# Nanobody mutations against a heptose bisphosphate phosphatase

An exposed-type side chain, a flexible and oily methionine, sits in a loop just ahead of a helix in the target, D,D-heptose 1,7-bisphosphate phosphatase from Candidatus Pelagibacterales.

Target sequence: MKKKNKNKIQAVFLDRDGTINYDSGYTHKFSNFKFRPKVIDGLRFLSKKNFLIFIVTNQAGIAKGKFKLSDLNKLHMKLKEFLKKKNITVNEIQYCPYHPKAIIKKYQKITNLRKPGNLMIKNILKKWNVDLKRSFMLGDMPSDKLAAKRSNLYFEYVKSNFLQQVKKIEKKISNY

Starting nanobody: EVQLVESGGGLVQAGGSLRLSCVASGIIPPNSLQAWYRQPPGNERDWVATIIGTELDYADSVKGRFTVSRDNAKNTLYLQMNSLEPEDTATYYCWDHDDDIWGQGTLVTVSS

Backbone model:
């Protein structure tokens, strides 16, 4: 059995809706998944710089009966396949289907899996040897910022020019 | 079910103060994550301040001038804005994380 590589690897942690795609409310079909400007270019830049790419997303639409878990899994499969064809590997997608006010009882839960809790990030850190000092998170909501803070990740709110933003951040952390 | 209503906006001279209120129509638990945002004319919505329990956080542009607080008995979120600058001109919105709802906004205009 092959030993794990103990070298730490830089990573980006991304919120989904409002960060990589436009938030159309309960996005669950790839046909409705519209990338924000320069996101694909920015992800390709990060891939070329050997960043692991992670998505961490609250998906309360499942808890509220707006779509099913199978819909989300299909969307994320298609998203990963689409990006892979563009030489972008999304290494893991973590999602939270729970909500304290869920309509569907099995998804009614108070949990640190839901941002501003940081359990989705912790789950990634258990599997991947991430260099936190050379890693960062982008999101559009205070819940994203607090989740990042609780994991000692540098955080920025996503900007309109995603490519310029990730280039500036990469330059800052390469000076470490 | 929960609705948020902002009030307290208006016209103020630079250097002045305003206090914004955000009243919720339903119960907001004391440890709920709530935030203030603002949208300057012709621009995107920007984060201003966050409260969760006793933990407070502020955007750099307002730190030391703005204070977020909550009165749980009145189900009301406040934003005290001091030393206002023309760049603070915006529609201010409150947001509740658990319900994922926004208020209608209250306009703040800071004149030089």
């Amino acid at each position: 059995m092959k030993k794990k590589n103990k070298n730490k690897i830089q990573a980006v942690f991304l919120d989904r809706d409002g960060t990589i795609n436009y938030d159309s409310g309960y996005t669950h079909k790839f046909s409705n998944f519209k990338f924000r400007p320069k996101v694909i270019d920015g992800l390709r830049f990060l891939s070329k710089k050997n960043f692991l790419i992670f998505i961490v997303t609250n998906q309360a639409g499942i808890a509220k009966g707006k779509f099913k878990l199978s819909d989300l899994n299909k969307l994320h499969m298609k998203l990963k396949e689409f990006l892979k064809k563009k030489n972008i590997t999304v290494n893991e997608i973590q999602y939270c289907p729970y909500h304290p006010k869920a309509i569907i009882k099995k998804y009614q839960k108070i949990t640190n899996l839901r941002k501003p809790g940081n359990l989705m990030i912790k789950n990634i850190l258990k599997k991947w040897n991430v260099d936190l000092k050379r890693s960062f998170m982008l999101g559009d909501m205070p819940s994203d910022k607090l989740a990042a803070k609780r994991s000692n990740l540098y955080f920025e709110y996503v900007k309109s020019n995603f490519l310029q933003q990730v280039k500036k951040i990469e330059k800052k952390i390469s000076n470490y | 079910e929960v609705q948020l209503v902002e009030s307290g906006g208006g016209l103020v001279q630079a250097g002045g103060s305003l206090r914004l209120s955000c009243v919720a129509s339903g119960i907001i638990p004391p440890n709920s994550l709530q935030a203030w945002y603002r949208q300057p004319p012709g621009n995107e919505r920007d984060w201003v301040a966050t409260i969760i329990g006793t933990e407070l956080d502020y955007a750099d542009s307002v730190k030391g001038r703005f204070t977020v607080s909550r009165d749980n008995a009145k189900n009301t979120l406040y934003l005290q804005m001091n030393s206002l600058e023309p760049e603070d001109t915006a529609t201010y919105y409150c947001w509740d994380h658990d319900d994922d709802i926004w208020g209608q906004g209250t306009l703040v205009t800071v004149s030089s």

All structures and binding effects here are computed, not measured. Numbering is sequential along each chain, not an antibody scheme. Every mutation is in the nanobody and is made on the reference, the best design so far. The first reference is the starting design, which has no reliably modelled pose.

## Aspartate 57 to alanine

What does trimming this CDR2 acid do? The variant scores below the reference. Neither has a dependable pose, so contacts cannot explain why.

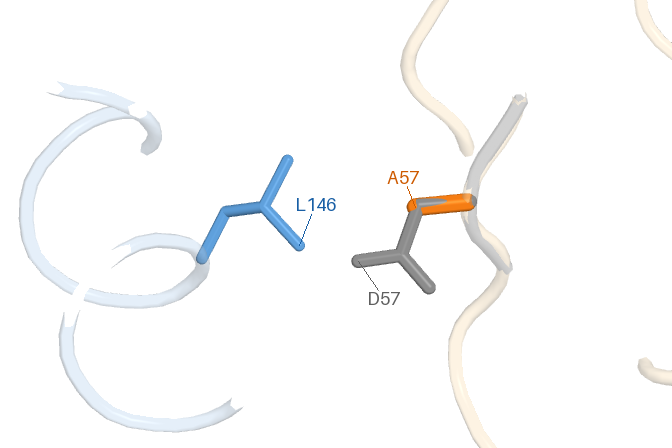
Aspartate 57 to alanine near target Leu146, with the old binder laid onto the new pose (old side chain gray, new orange, target residues blue). Throughout, dashed lines are the polar contacts of just the one model drawn; some don't hold up in repeat predictions, and the text doesn't count them.

## Isoleucine 52 to tryptophan, histidine 97 to asparagine

How do a larger CDR2 residue and a smaller CDR3 residue fare together? Predicted affinity falls. The pose remains uncertain, and neither mutation can be judged alone.

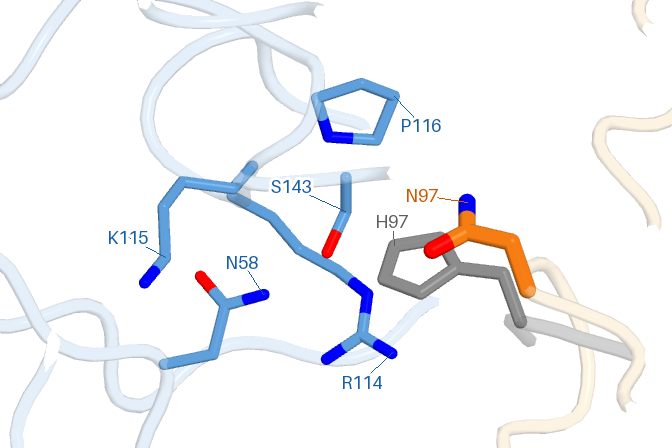
Histidine 97 to asparagine, with target Arg114 and Ser143.

## Leucine 33 to tyrosine, threonine 50 to isoleucine, tryptophan 95 to tyrosine

What follows from changing every CDR at once? The combination is expected to reduce affinity, again with no trustworthy contacts to interpret.

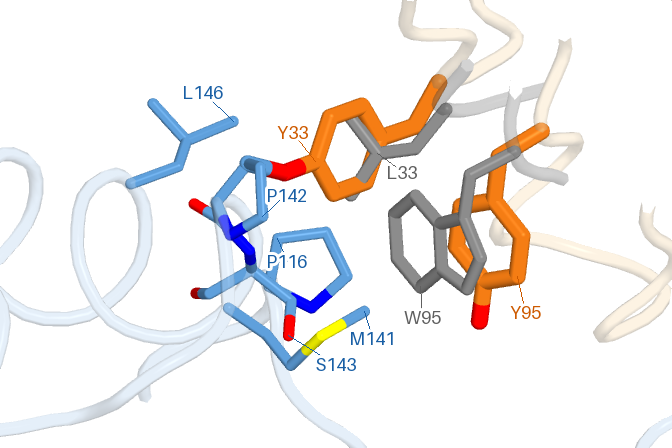
Leucine 33 to tyrosine and tryptophan 95 to tyrosine, with target Met141, Pro142 and Leu146.

## Glutamate 55 to leucine

What if hydrocarbon replaces a CDR2 charge? This scores below the reference. The placement stays unresolved, leaving the cause open.

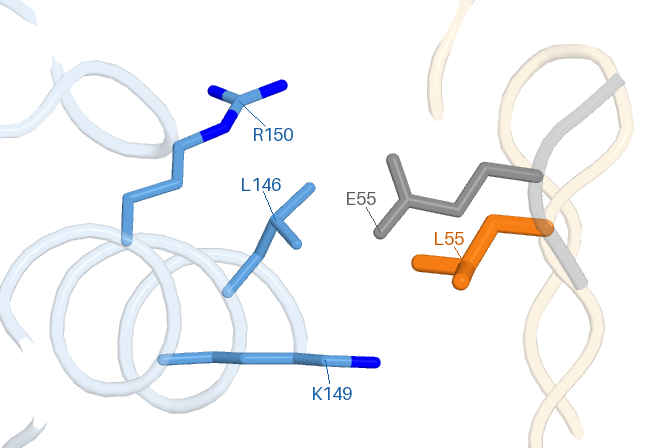
Glutamate 55 to leucine, with target Leu146 and Arg150.

## Proline 29 to isoleucine, aspartate 100 to glutamate

What comes of removing a CDR1 proline and lengthening a CDR3 acid? Predicted affinity rises, and a defined pose emerges. Ile29 rests against target Pro100 and Lys101, while Glu100 forms salt bridges with target Lys64 and Arg114. New nonpolar contact and the acid's longer reach may both help. The pair enters the reference.

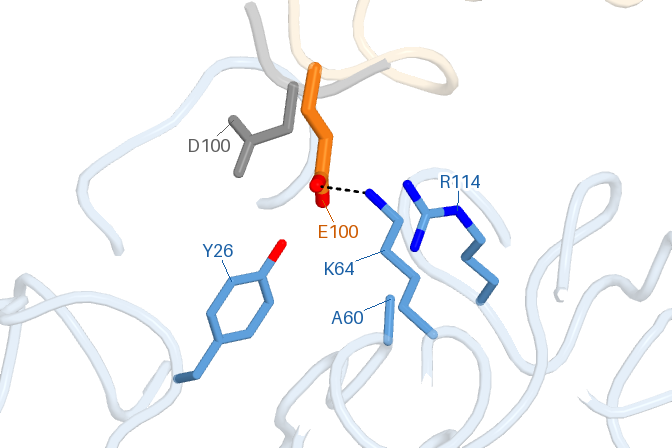
Aspartate 100 to glutamate, with target Lys64 and Arg114.

## Isoleucine 52 to tryptophan, glutamate 55 to leucine, tryptophan 95 to leucine

How does redistributing bulk across CDR2 and CDR3 play out? The variant scores far above the reference, and all three mutations are kept. Where Ile52 met only target Leu146, Trp52 also covers Pro116 and Arg150. Leu55 trades a salt bridge to target Arg150 for contact with Leu146, and Leu95 stays against target Met141.

Elsewhere, Tyr37 gains a hydrogen bond to the target's Asp140 backbone, His97 switches from the target's Lys115 backbone to Ser143, and Glu44 pairs with target Arg36, while Asp98 loses its salt bridge to target Arg114. Fuller nonpolar coverage plausibly contributes, but the credit cannot be divided. The mutations at 52 and 55 both appeared in lower-scoring variants earlier, so context seems to matter.

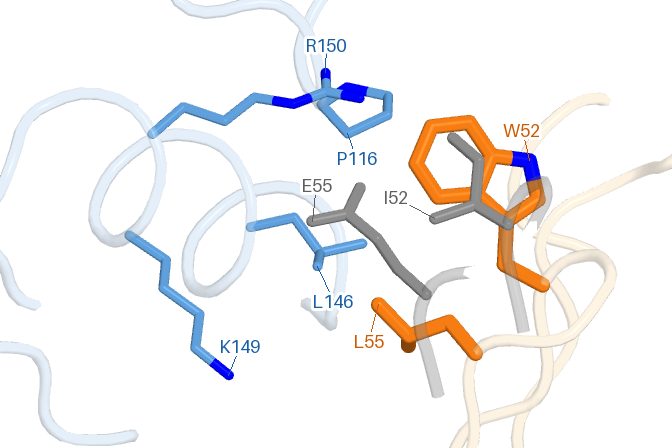
Isoleucine 52 to tryptophan and glutamate 55 to leucine, with target Pro116, Leu146 and Arg150.

## Tryptophan 52 to methionine

How does a flexible chain compare with the ring? Predicted affinity falls. Met52 retains target Leu146 but misses Pro116 and Arg150, suggesting that the broad indole is needed to span this patch.

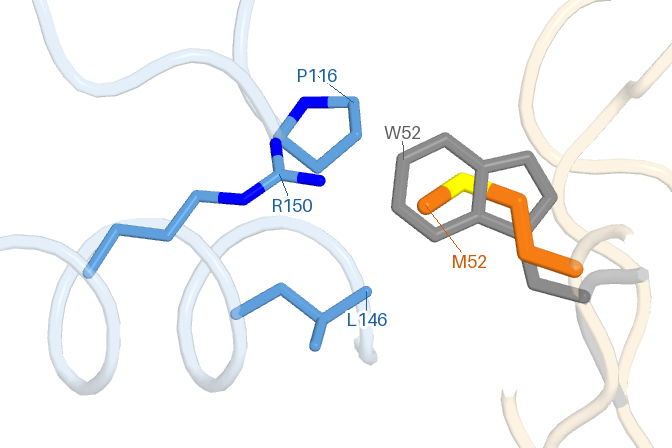
Tryptophan 52 to methionine, with target Pro116, Leu146 and Arg150.

## Leucine 33 to methionine, leucine 95 to proline, aspartate 98 to threonine

What do these CDR1 and CDR3 changes bring? They are expected to reduce affinity sharply, and the pose becomes unreliable. Leu33 had nestled among target Pro116, Pro142, Ser143 and Leu146, Leu95 lay on target Met141, and Asp98 made a backbone hydrogen bond with target His99. Proline may distort CDR3, though any of the changes could be responsible.

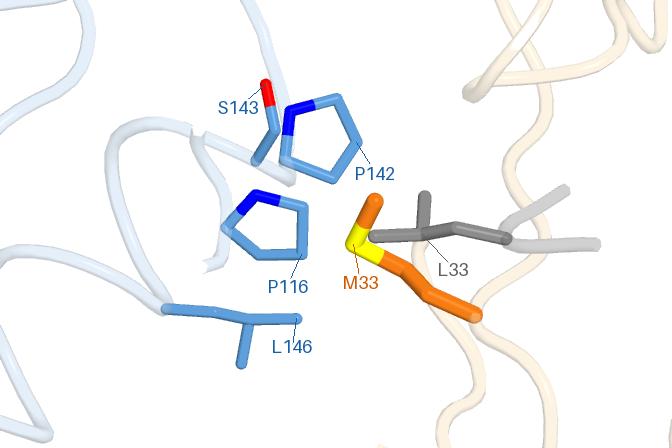
Leucine 33 to methionine, with target Pro116, Pro142, Ser143 and Leu146.

## Leucine 33 to tyrosine, threonine 50 to leucine

What happens when both side chains grow? The design scores far below the reference, with no settled pose. Leu33 and CDR2's Thr50 both touched target Pro142, so larger residues may crowd it.

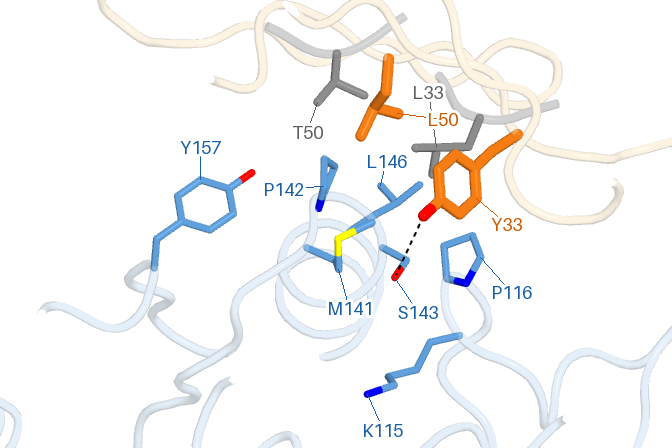
Leucine 33 to tyrosine and threonine 50 to leucine, with target Pro116, Pro142 and Leu146.

## Tryptophan 52 to glutamate, leucine 95 to tryptophan, histidine 97 to asparagine

How does a CDR2 acid fare alongside a reshaped CDR3? Predicted affinity falls steeply. Glu52 pairs with target Arg150 but gives up the ring's packing. Trp95 still meets target Met141, and Asn97 leaves target Ser143 for a backbone hydrogen bond with Arg114. Asp98 regains its salt bridge as Glu44 loses its own. The new charge pairs apparently cannot offset what is lost.

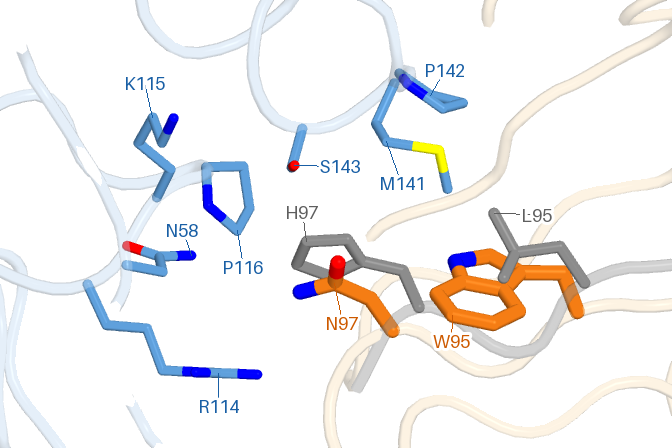
Histidine 97 to asparagine and leucine 95 to tryptophan, with target Arg114, Met141 and Ser143.

## Isoleucine 29 to serine, tryptophan 52 to isoleucine

What is the effect of shrinking both residues? The variant scores well below the reference. Ser29 lets go of target Pro100 and Lys101, Ile52 only grazes target Leu146, and Leu55 loses that leucine too. Reduced nonpolar contact in both loops is the likely cost.

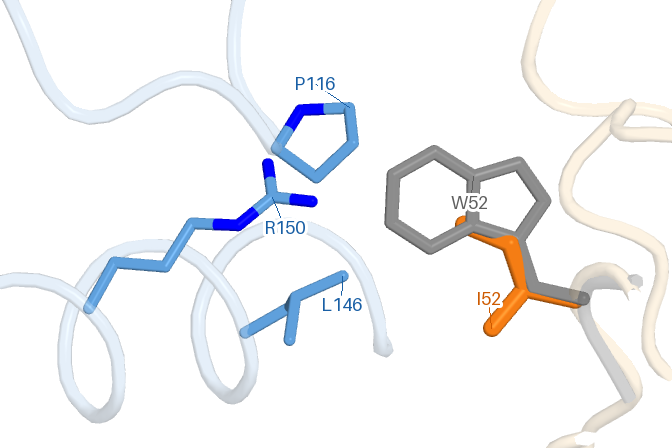
Tryptophan 52 to isoleucine, with target Pro116, Leu146 and Arg150.

## Isoleucine 27 to glutamate, leucine 33 to tyrosine, aspartate 99 to serine

Where does this more polar combination land? Far below the reference, without a credible pose. Ile27 had a backbone hydrogen bond with target Lys101, and Asp99 a salt bridge to it. Losing that charge pair may hurt, as may crowding by Tyr33.

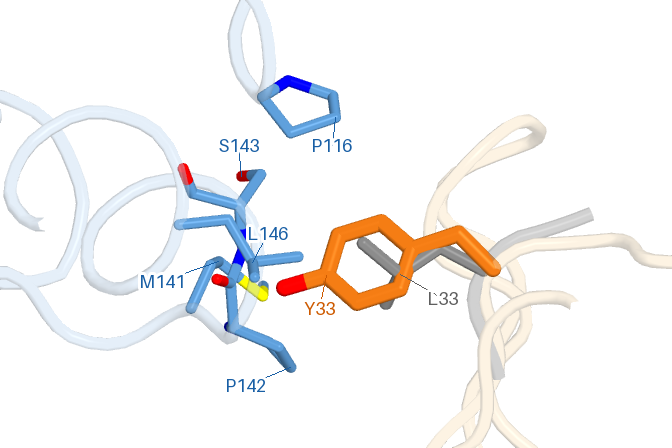
Leucine 33 to tyrosine near target Pro116, Pro142 and Leu146, with the variant laid onto the earlier design's pose.

## Isoleucine 29 to glutamine, glutamate 100 to tryptophan

What if CDR1 gains an amide and CDR3 a ring? A large drop in affinity is predicted, and the placement turns uncertain. Tryptophan cannot form Glu100's salt bridges with target Lys64 and Arg114, and polar glutamine may suit target Pro100 less than Ile29 did.

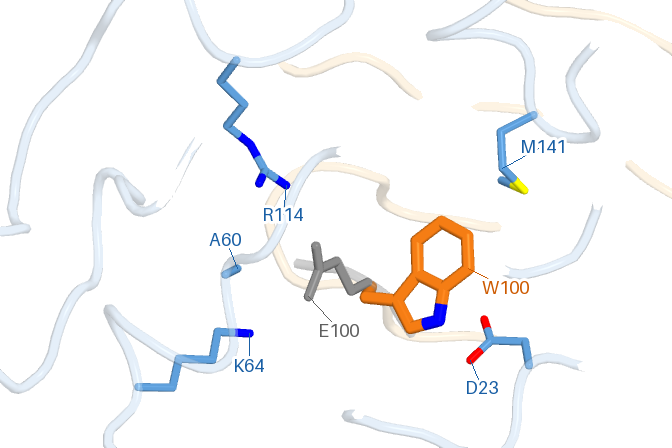
Glutamate 100 to tryptophan, with target Lys64 and Arg114.

## Histidine 97 to asparagine

What does this mutation do alone? It is expected to enhance affinity, and it joins the reference. His97 touched and hydrogen-bonded to target Ser143. Asn97 keeps a hydrogen bond there and also engages the serine's backbone, so the compact amide seems the better fit. Its earlier appearances came with other mutations that may have masked this benefit.

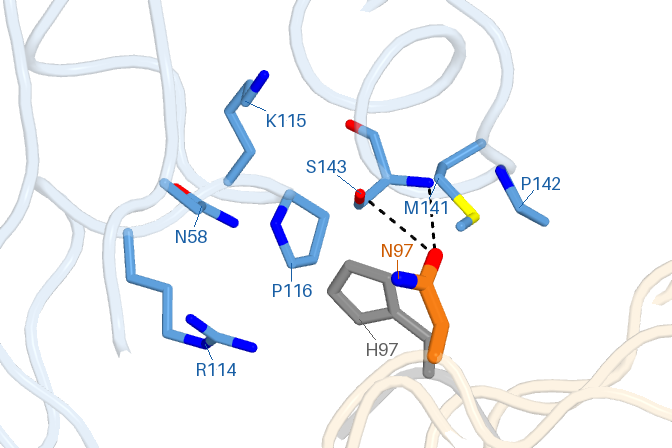
Histidine 97 to asparagine, with target Met141, Pro142 and Ser143.

## Asparagine 97 to leucine

How does a nonpolar residue of similar size compare? Predicted affinity falls sharply. Leu97 lies against target Met141 and Ser143 and makes a backbone hydrogen bond with Arg114, but the hydrogen bonds to Ser143 vanish, as does Leu33's contact with it. The serine appears to need a polar partner.

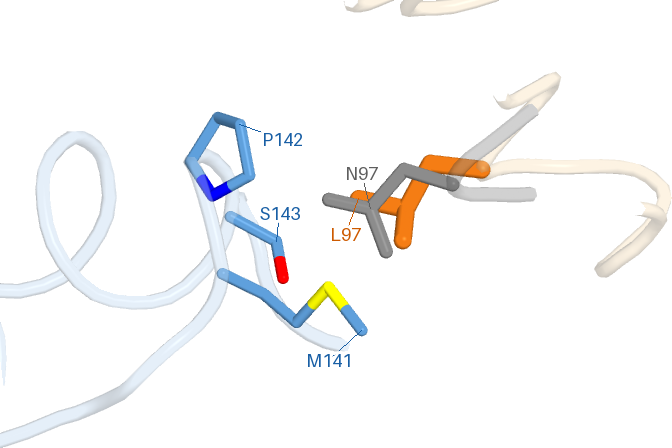
Asparagine 97 to leucine, with target Met141, Pro142 and Ser143.

## Leucine 55 to alanine, asparagine 97 to leucine, aspartate 99 to tryptophan

What results from a shorter CDR2 side chain and an oilier CDR3? The variant scores far below the reference and cannot be placed reliably. Leu97 was already costly alone. Ala55 probably falls short of target Leu146, and Trp99 cannot form a salt bridge with target Lys101.

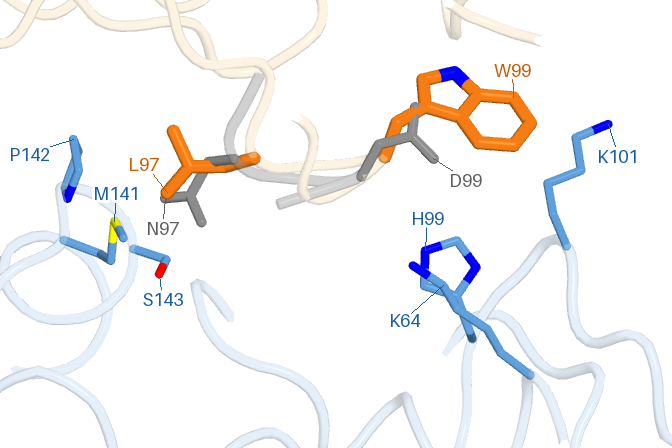
Asparagine 97 to leucine and aspartate 99 to tryptophan, with target Lys101 and Ser143.

## Isoleucine 29 to leucine, leucine 95 to arginine

How do an isomer swap and a positive charge fare? They are expected to reduce affinity greatly. Leu29 keeps target Pro100 and Lys101, and Arg95 presses on target Met141, which Leu95 by now only brushed.

The wider interface shifts. Trp47 gains target Pro142, and Asn97 and Asp98 engage target Arg114, but Tyr37, Glu44 and Asn97 lose their respective links to target Asp140, Arg36 and the Ser143 backbone. The long arginine may be the cause, though it is not tested alone.

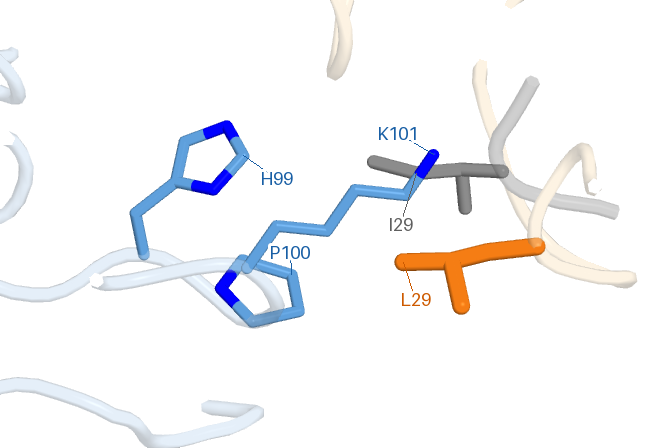
Isoleucine 29 to leucine, with target Pro100 and Lys101.

## Isoleucine 28 to threonine

What does a hydroxyl change at this CDR1 position? Predicted affinity is essentially unchanged, and the reference keeps Ile28. Either residue only skims target Lys101, which probably explains the indifference.

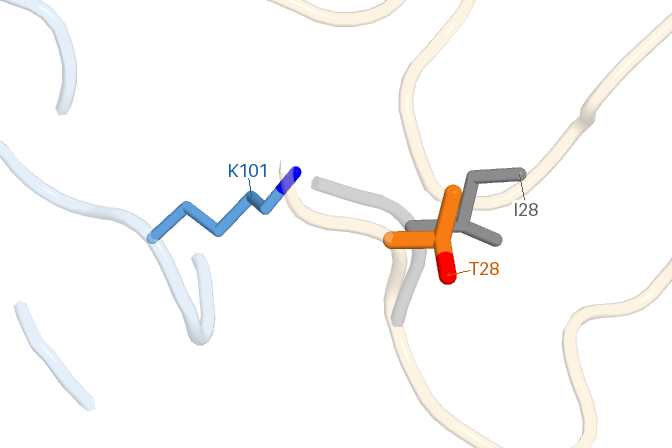
Isoleucine 28 to threonine, with target Lys101.

## What the target asks of a binder

The best design carries Ile29, Trp52, Leu55, Leu95, Asn97 and Glu100. It scores far above the start and has a confidently modelled interface.

Final nanobody: EVQLVESGGGLVQAGGSLRLSCVASGIIIPNSLQAWYRQPPGNERDWVATIWGTLLDYADSVKGRFTVSRDNAKNTLYLQMNSLEPEDTATYYCLDNDDEIWGQGTLVTVSS

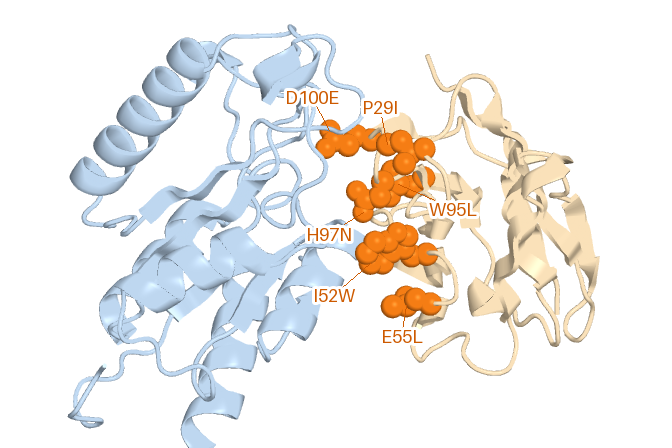
The final complex, with the target pale blue, the binder pale orange and side chains that differ from the start as orange spheres.

The predictions favor a nonpolar center, with the binder's Leu33, Thr50, Trp52 and Leu55 covering target Pro116, Pro142 and Leu146, and Ile29 against target Pro100. Single mutations give the firmest support to a broad aromatic at binder position 52 and a small hydrogen-bonding amide at 97, facing target Ser143.

Around this center, the models pair acids with the target's basic residues: Glu44 with Arg36, Asp57 with Lys145, Asp99 with Lys101 and Glu100 with Arg114. From the framework, Tyr37 bonds to the target's Asp140 backbone, while Trp47 and Trp102 rest on target Tyr157 and Met141.

The predictions argue against shrinking binder position 52 or putting leucine at 97. Less certainly, because these changes come only in combinations, they disfavor tyrosine or methionine at 33, polar residues at 29, proline or large side chains at 95, and removal of the acids at 99 and 100.